The target is an archaeal protein containing a polymerase beta nucleotidyltransferase domain: MILDLFNLDIGKILTLYSISPGSRYTRNELKEKTNLFNVSLDKSLSILLTNKILIKEKRFYAINFNNENAKIILNLIKLEYLKFKEIPLNVFYIIFELSYLFSKEKEIYNVFLFGSYSKLIYTEKSDIDIAIFLKNNNTKTIKKIKQKIKKIEKKSSKIIELHFYEQKDLNQNDKLIKEIKKNGVSFF

The starting binder is a nanobody, numbered sequentially along its chain: QVQLVESGGGVVQPGRSLRLSCAASGSTSGIFLMGWYRQAPGKQRELVASIASIGGLTNYADSVKGRFTISRDNSKNTMYLQMNSLKPEDTAVYYCYALKRRGGGLFFGGVDDYWGQGTQVTVSS

Predicted structure:
Amino acid sequence: MILDLFNLDIGKILTLYSISPGSRYTRNELKEKTNLFNVSLDKSLSILLTNKILIKEKRFYAINFNNENAKIILNLIKLEYLKFKEIPLNVFYIIFELSYLFSKEKEIYNVFLFGSYSKLIYTEKSDIDIAIFLKNNNTKTIKKIKQKIKKIEKKSSKIIELHFYEQKDLNQNDKLIKEIKKNGVSFF
Amino acid sequence: QVQLVESGGGVVQPGRSLRLSCAASGSTSGIFLMGWYRQAPGKQRELVASIASIGGLTNYADSVKGRFTISRDNSKNTMYLQMNSLKPEDTAVYYCYALKRRGGGLFFGGVDDYWGQGTQVTVSS
């Protein structure tokens, strides 16, 4: 089923090909570049082969350019990666997981990546700065979001710096709000 | 939230043609792919054809290439499958299918699928 292609693990694999569409990777190269566990990687590769998105030639996995669905999906992932300014892949994978989490939270009005990653002045020590604008002030929702993001943060080498606001705060003359509006990248 | 309604199925002789229609209604903003699946008795559901909403790219199963044509009329929110040179092997329930983005991006916002109720196509000699 085509819907089976739209999950986080497959998205990580296909992001590699969106960066270099002509690449051929071994299973070990895919594991190293995606940091997927063996079970998750093998399941994802099985789905990609069954749906003819990838082809396998000996030990190499490559995009099946004869399948127009492969081209469609690859282009959509490329557009998402470009939206986030082609930031380092390890950070983009974190952004990818955050976006999936945020898509499930109805109380969120908007979310921005801001700070050094949105301005392309980051270093290896830079935090990932995330601004979350809620429709209403909701302590229960904030606590829930923090707990879920903490799990993502623990699996990464990066600190995720969270900033919670209400929707109405977008109208403030605050310096940080102005930077978010000017230089931030909206998840939505 | 999205409703898909198929029409145009029926019983035909081998070599004849049918045109299936799928009308989409409801919250159709964010649909980026539509298509047709079919399920023959005792078999799993299989992709027949798909069409992207941007660029009009189409994809066909090998078994229907050159015989079936998928198209879309954006003004009517309707997708069509023209089925020519029908064979007994094409006998199945045909399902309209759509993929809709939940948010702004595919992998960031997630994707939902939607299905029609199905329409029977029978090709008998």
């Amino acid at each position: 089923m085509i819907l089976d292609l739209f999950n986080l693990d497959i998205g990580k694999i296909l992001t590699l090909y969106s960066i270099s569409p002509g690449s051929r990777y071994t299973r070990n190269e895919l594991k190293e570049k995606t940091n997927l566990f063996n079970v998750s990687l093998d399941k994802s590769l099985s789905i990609l082969l069954t749906n003819k998105i990838l082809i396998k030639e000996k030990r190499f996995y490559a995009i099946n350019f004869n399948n127009e669905n492969a081209k469609i999906i690859l282009n959509l992932i490329k557009l998402e990666y470009l939206k986030f300014k082609e930031i380092p892949l390890n950070v983009f994978y974190i952004i990818f997981e955050l976006s999936y989490l945020f898509s499930k939270e109805k109380e969120i009005y908007n979310v921005f990546l801001f700070g050094s990653y949105s301005k392309l002045i980051y270093t290896e020590k830079s935090d990932i700065d995330i601004a979350i604008f809620l429709k209403n002030n909701n302590t229960k929702t904030i606590k829930k979001i923090k707990q879920k993001i903490k799990k993502i943060e623990k699996k990464s080498s990066k600190i995720i710096e969270l900033h919670f606001y209400e929707q109405k705060d977008l109208n403030q003359n605050d310096k940080l709000i102005k930077e978010i509006k000017k230089n931030g990248v909206s998840f939505f | 939230q999205v409703q898909l309604v198929e029409s145009g199925g029926g019983v035909v002789q081998p070599g004849r043609s049918l045109r299936l229609s799928c009308a989409a209604s409801g919250s159709t903003s964010g649909i980026f792919l539509m298509g047709w699946y079919r399920q023959a008795p005792g078999k799993q559901r299989e992709l027949v054809a798909s069409i992207a909403s941007i660029g009009g790219l189409t994809n066909y199963a090998d078994s229907v290439k050159g015989r079936f044509t998928i198209s879309r009329d954006n003004s009517k929110n309707t997708m069509y499958l023209q089925m020519n040179s029908l064979k007994p092997e094409d006998t199945a329930v045909y399902y309209c299918y759509a993929l809709k983005r939940r948010g702004g991006g595919l992998f960031f916002g997630g994707v939902d699928d939607y299905w029609g109720q199905g329409t029977q196509v029978t090709v008998s000699s």

The site is largely helical and hydrophobic. It takes in the target's N-terminal stretch from Met1 to Gly11, the helical face from Asn69 to Glu80, and Phe96 and Ser99. The binder's CDR3 supplies most of the contacts, helped by CDR1, CDR2 and the framework. All structures and binding effects here are computed, so however plausible, they remain predictions.

We begin with Phe107Leu+Phe108Asp in CDR3. Phe107 lies against the target's Phe6, Gly11, Ile73 and Ile77, and Phe108 against its Phe96 and Ser99. With this pair, binding is expected to decrease relative to the starting design. The candidate cannot be placed reliably, perhaps because a mostly oily surface loses both rings and receives a carboxylate.

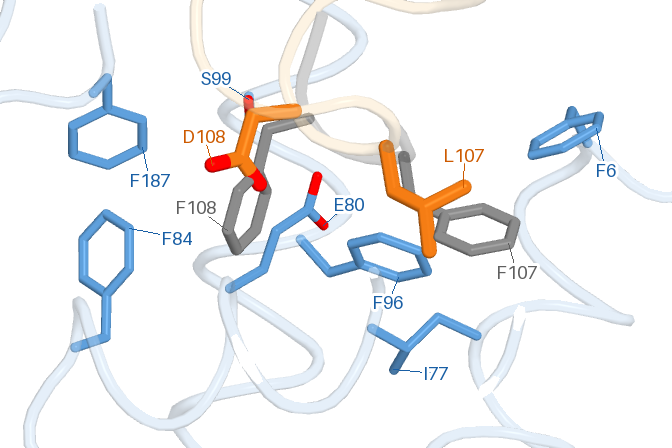
Phe107Leu+Phe108Asp is laid onto the earlier pose near the target's Phe6, Ile77 and Phe96, with old side chains gray, new ones orange and target residues blue. In every panel, a dashed line is a polar contact in that particular model; the discussion ignores those that don't recur across predictions.

Leu99Val shortens a CDR3 residue resting on the target's Phe6. The mutant should bind about as well as the starting design. Valine meets the target's Leu3 instead, apparently an even trade of hydrophobic contacts, and the mutation is not kept.

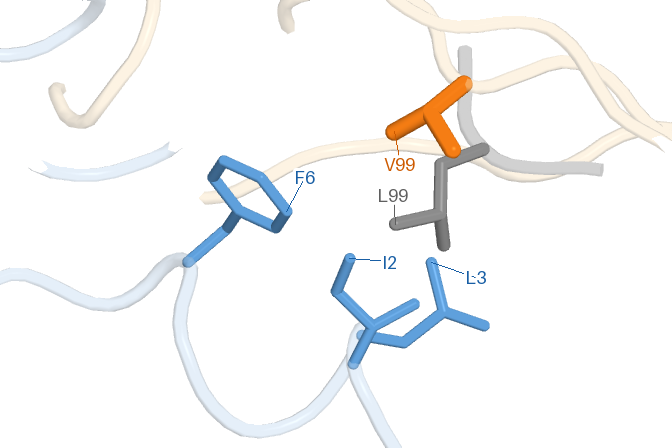
Leu99Val is shown beside the target's Ile2, Leu3 and Phe6.

In Gly109Leu+Val111Glu, the glycine only grazes the target's Ser99 and Ser103, while the valine covers its Leu3 and Phe6. Should both mutations be made, predicted recognition deteriorates sharply. No dependable pose emerges. Charge on a hydrophobic patch could be responsible, as could lost glycine flexibility.

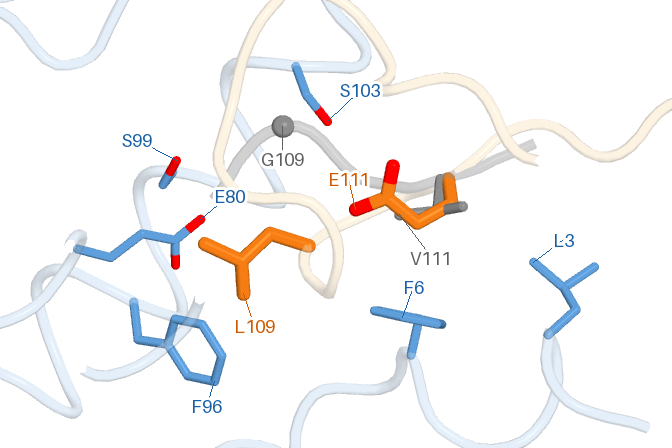
Gly109Leu+Val111Glu is overlaid on the earlier pose near the target's Leu3, Phe6, Ser99 and Ser103.

Phe32Tyr+Gly109Arg changes the same glycine and adds a hydroxyl to a CDR1 ring touching the target's Phe6 and Leu76. Binding is expected to fall far below that of the starting design. The pose is again uncertain. The loop may need glycine here, though a buried hydroxyl could also be costly.

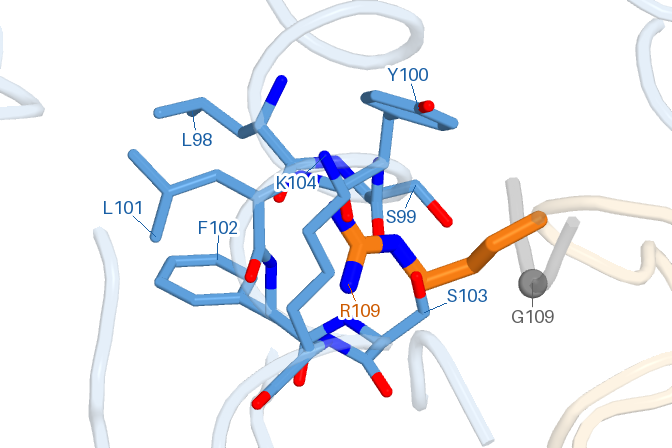
Gly109Arg is overlaid on the earlier pose near the target's Ser99, Tyr100 and Ser103.

Leu99Met+Phe108Lys alters the binder's contacts with the target's Phe6 and with its Phe96 and Ser99, respectively. This mutant should bind less avidly than the starting design. Without a trustworthy pose I can only suspect the lysine, since methionine preserves hydrophobic character.

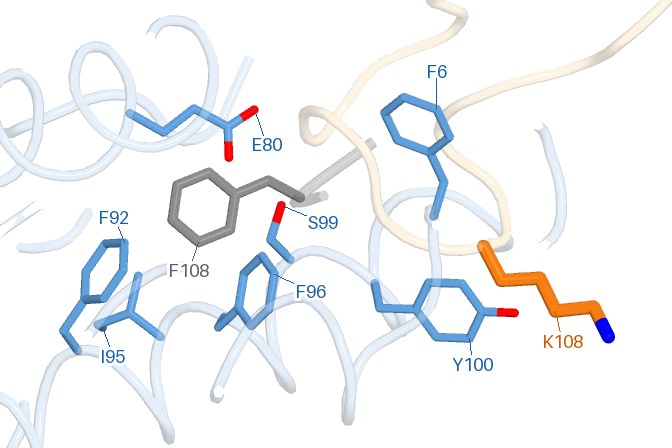
Phe108Lys is overlaid on the earlier pose near the target's Phe96 and Ser99.

Phe108Leu changes that ring beside the target's Phe96 and Ser99 on its own. Recognition is predicted to continue essentially unaltered. Leucine reaches the target's Gly11, Ile77 and Phe96, suggesting that hydrophobicity matters more here than aromaticity. The starting design remains the best so far.

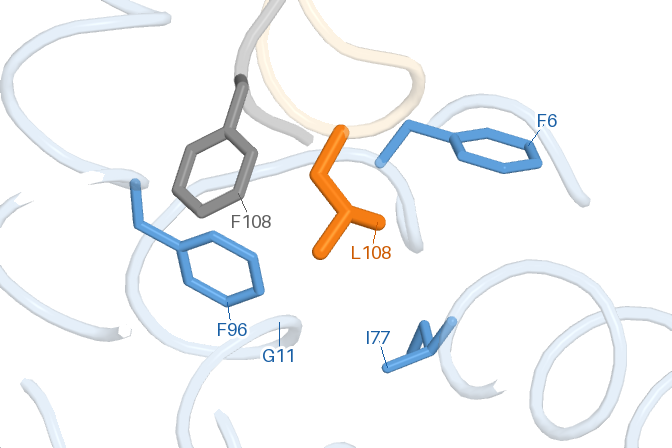
Phe108Leu is shown among the target's Gly11, Ile77 and Phe96, with the old binder laid onto the new pose.

Leu106His+Val111Arg replaces a leucine lying on the target's Phe6, Leu76 and Glu80, along with the valine over its Leu3 and Phe6. With these mutations, binding is expected to decrease. The complex is poorly defined, plausibly because both residues flanking the target's Phe6 become polar.

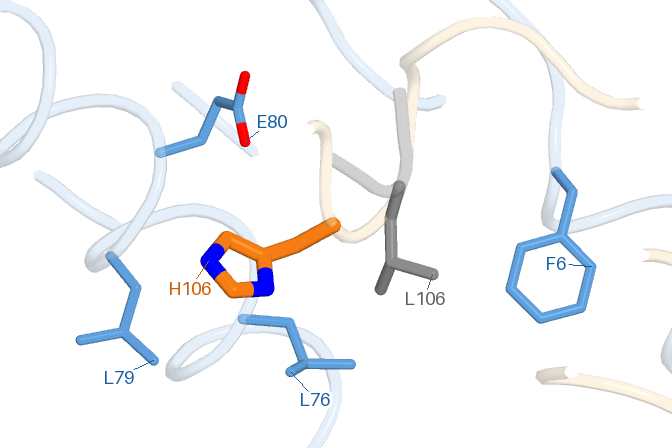
Leu106His is shown near the target's Phe6, Leu76 and Glu80.

Phe108Asn+Gly109Arg revisits the neighboring CDR3 residues that face the target's Phe96, Ser99 and Ser103. The mutant should bind less avidly than the starting design. It has no convincing pose, and either the lost hydrophobic ring or the lost glycine could explain that.

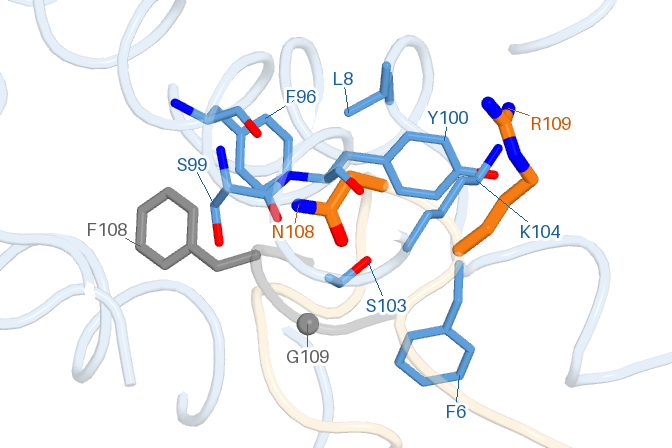
Phe108Asn+Gly109Arg is overlaid on the earlier pose near the target's Phe96, Ser99 and Ser103.

Gly103Arg+Gly105Ser gives side chains to two CDR3 glycines, the first with no steady contact and the second just brushing the target's Glu80. Should both be made, predicted recognition improves, and this becomes the best design so far. Arg103 hydrogen-bonds to the backbone of the target's Ile108 and Tyr109 and leans on its Phe188, while Ser105 skims its Ser99, Ser103 and Phe187.

The pose also shifts. The binder's Phe107 leaves the target's Phe6, Gly11 and Ile77, and its Phe108 now occupies that pocket, with a backbone hydrogen bond to the target's Leu8. The binder's Leu106 gains the target's Phe84 and Phe92. The new anchoring and repacking seem to outweigh the like charges that binder Arg103 and Arg101 now meet at target Lys135 and Lys83.

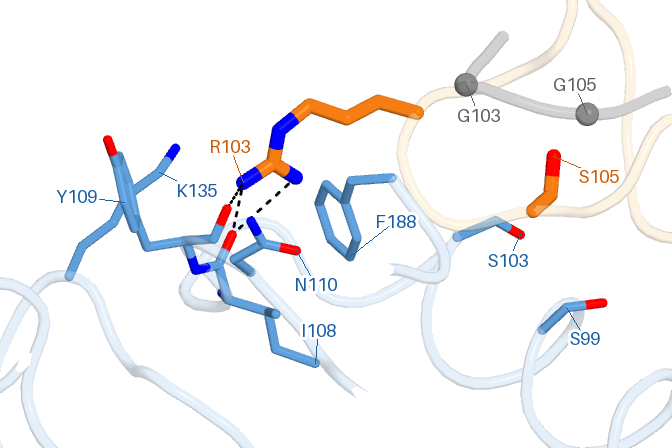
Gly103Arg+Gly105Ser is shown with the target's Ser99, Ile108, Tyr109, Lys135 and Phe188.

Phe108Arg+Val111Thr is built on that design. Phe108 is now enclosed by target residues including Leu5, Phe6, Leu14, Ile73 and Ile77, and Val111 still covers the target's Leu3 and Phe6. Binding is expected to drop steeply relative to the best design so far. No reliable pose is found. Arginine seems ill suited to so greasy a pocket, though threonine may contribute.

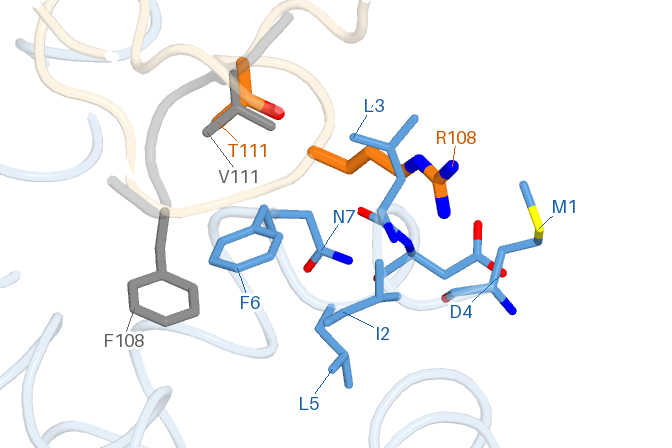
Phe108Arg+Val111Thr is overlaid on the earlier pose near the target's Leu3, Leu5 and Phe6.

Asn59Gln+Asp113Asn changes a CDR2 residue against the target's Glu68 and Asn69 and a CDR3 residue against its Leu3. The mutant should bind less avidly than the best design so far. Gln59 gains a hydrogen bond to the target's Asn69 but leaves its Glu68, Asn113 makes no steady contact, and the binder's Phe108 loses the target's Leu5. The new bond apparently cannot repay the lost packing.

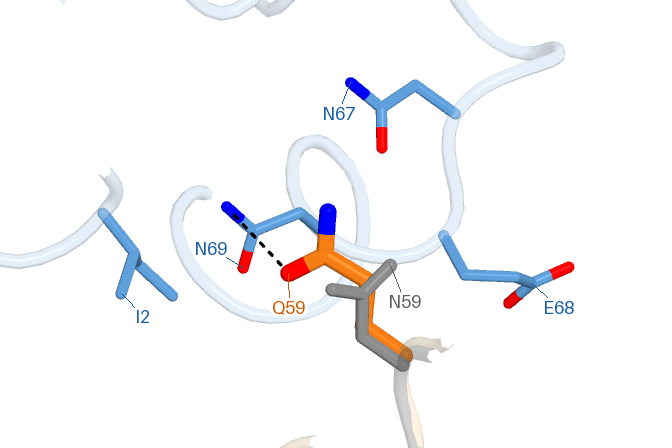
Asn59Gln is shown beside the target's Glu68 and Asn69.

Val111Pro acts alone on the residue over the target's Leu3 and Phe6. Predicted recognition improves, and the mutation is carried forward. Proline keeps both contacts, and the binder's Leu99 now reaches the target's Leu3 too. The ring probably stiffens the loop while preserving a nonpolar surface.

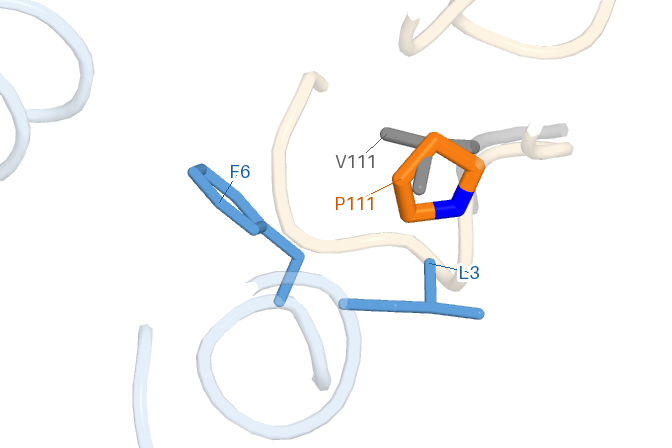
Val111Pro is shown against the target's Leu3 and Phe6.

Ile31Val+Ser50Asn pairs a CDR1 residue lacking steady contact with a CDR2 serine that lightly touches the target's Asn69 and Ile72. Binding is expected to increase over the best design so far, and both mutations stay. Val31 remains uninvolved, while the longer Asn50 hydrogen-bonds to the target's Asn69. That bond is the likelier cause, although it is not tested separately.

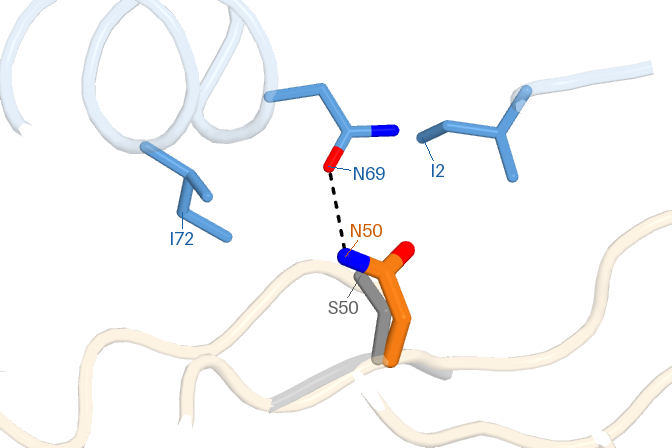
Ser50Asn is shown near the target's Ile2, Asn69 and Ile72.

Leu57Gly+Gly104Asn removes a CDR2 side chain from the target's Ile72 and adds one where CDR3 skirts its Ser99, Phe102, Ser103, Phe187 and Phe188. The mutant should bind more avidly than the best design so far, and it takes that place. Both new residues make only glancing contact, and the binder's Leu106 loses the target's Phe92, so the contacts do not explain the gain.

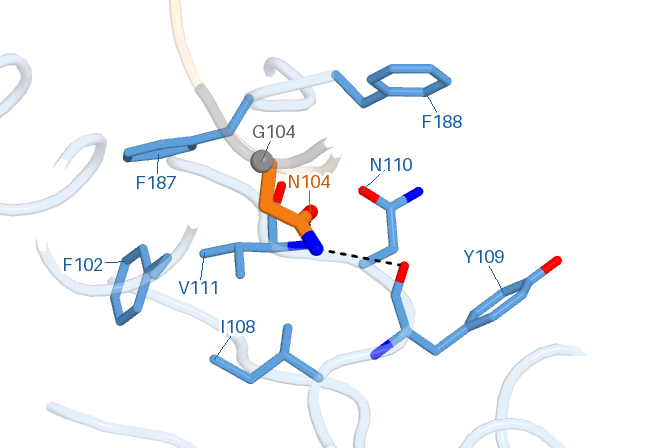
Gly104Asn is shown near the target's Phe102, Phe187 and Phe188.

In Leu106Arg+Gly110Ile, the leucine now sits on the target's Glu80, Phe96 and Ser99, and the glycine shares a backbone hydrogen bond with its Phe6. Should both be replaced, predicted recognition deteriorates sharply. Arg106 lies along the target's Leu79 and Glu80, and Ile110 meets its Tyr100 but lacks the backbone bond. The binder's Ala52 gains a contact, but its Ile54, Asn59 and Leu99 each lose one, suggesting that the altered loop unseats the wider interface.

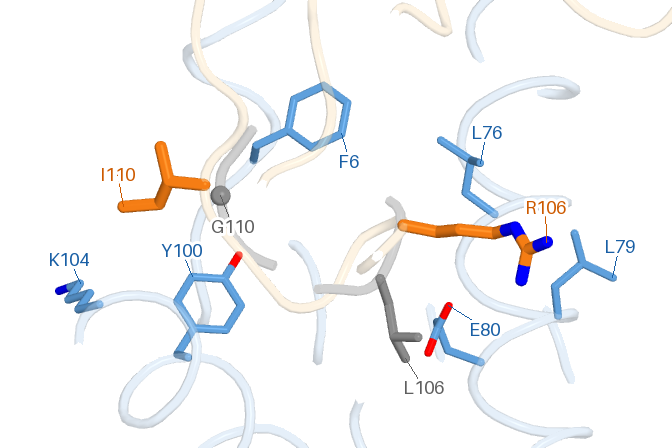
Leu106Arg+Gly110Ile is shown near the target's Phe6, Leu79, Glu80 and Tyr100, with the old binder laid onto the new pose.

The best design overall therefore carries Ile31Val+Ser50Asn+Leu57Gly+Gly103Arg+Gly104Asn+Gly105Ser+Val111Pro. It has a confidently modelled interface and is predicted to bind far better than the start: QVQLVESGGGVVQPGRSLRLSCAASGSTSGVFLMGWYRQAPGKQRELVANIASIGGGTNYADSVKGRFTISRDNSKNTMYLQMNSLKPEDTAVYYCYALKRRRNSLFFGGPDDYWGQGTQVTVSS

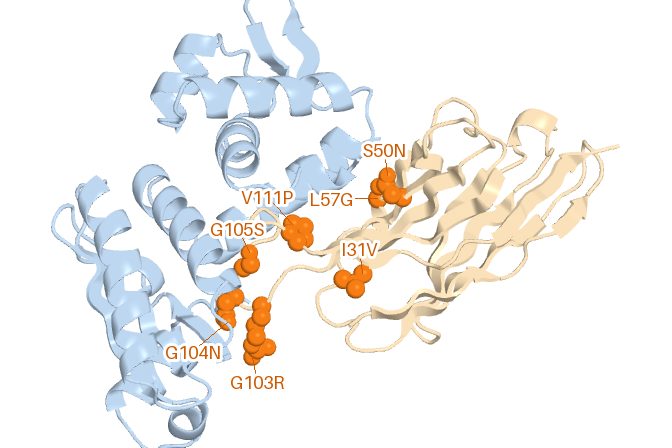
The final complex shows the target in pale blue and the binder in pale orange, with side chains that differ from the start as orange spheres.

For this target, the predictions favor a hydrophobic core built around its Leu3, Phe6 and the adjoining pocket lined by Leu14, Ile73 and Ile77. Binder position 108 fills that pocket and wants a large nonpolar side chain. Phe32, Leu99, Leu106 and Phe107 of the binder surround it with further packing, proline suits position 111, and framework Tyr37 and Trp115 cover the target's Met1. At the rim, the favored designs add hydrogen bonds, from binder Arg103 to the backbone of target Tyr109 and from binder Asn50 to target Asn69.

The predictions argue against polar or charged residues at binder positions 106, 108 and 111, and against bulk in place of Gly109 or Gly110, the latter bonding to the backbone of the target's Phe6. Those warnings all come from paired mutations, so they describe a pattern rather than the cost of any single substitution.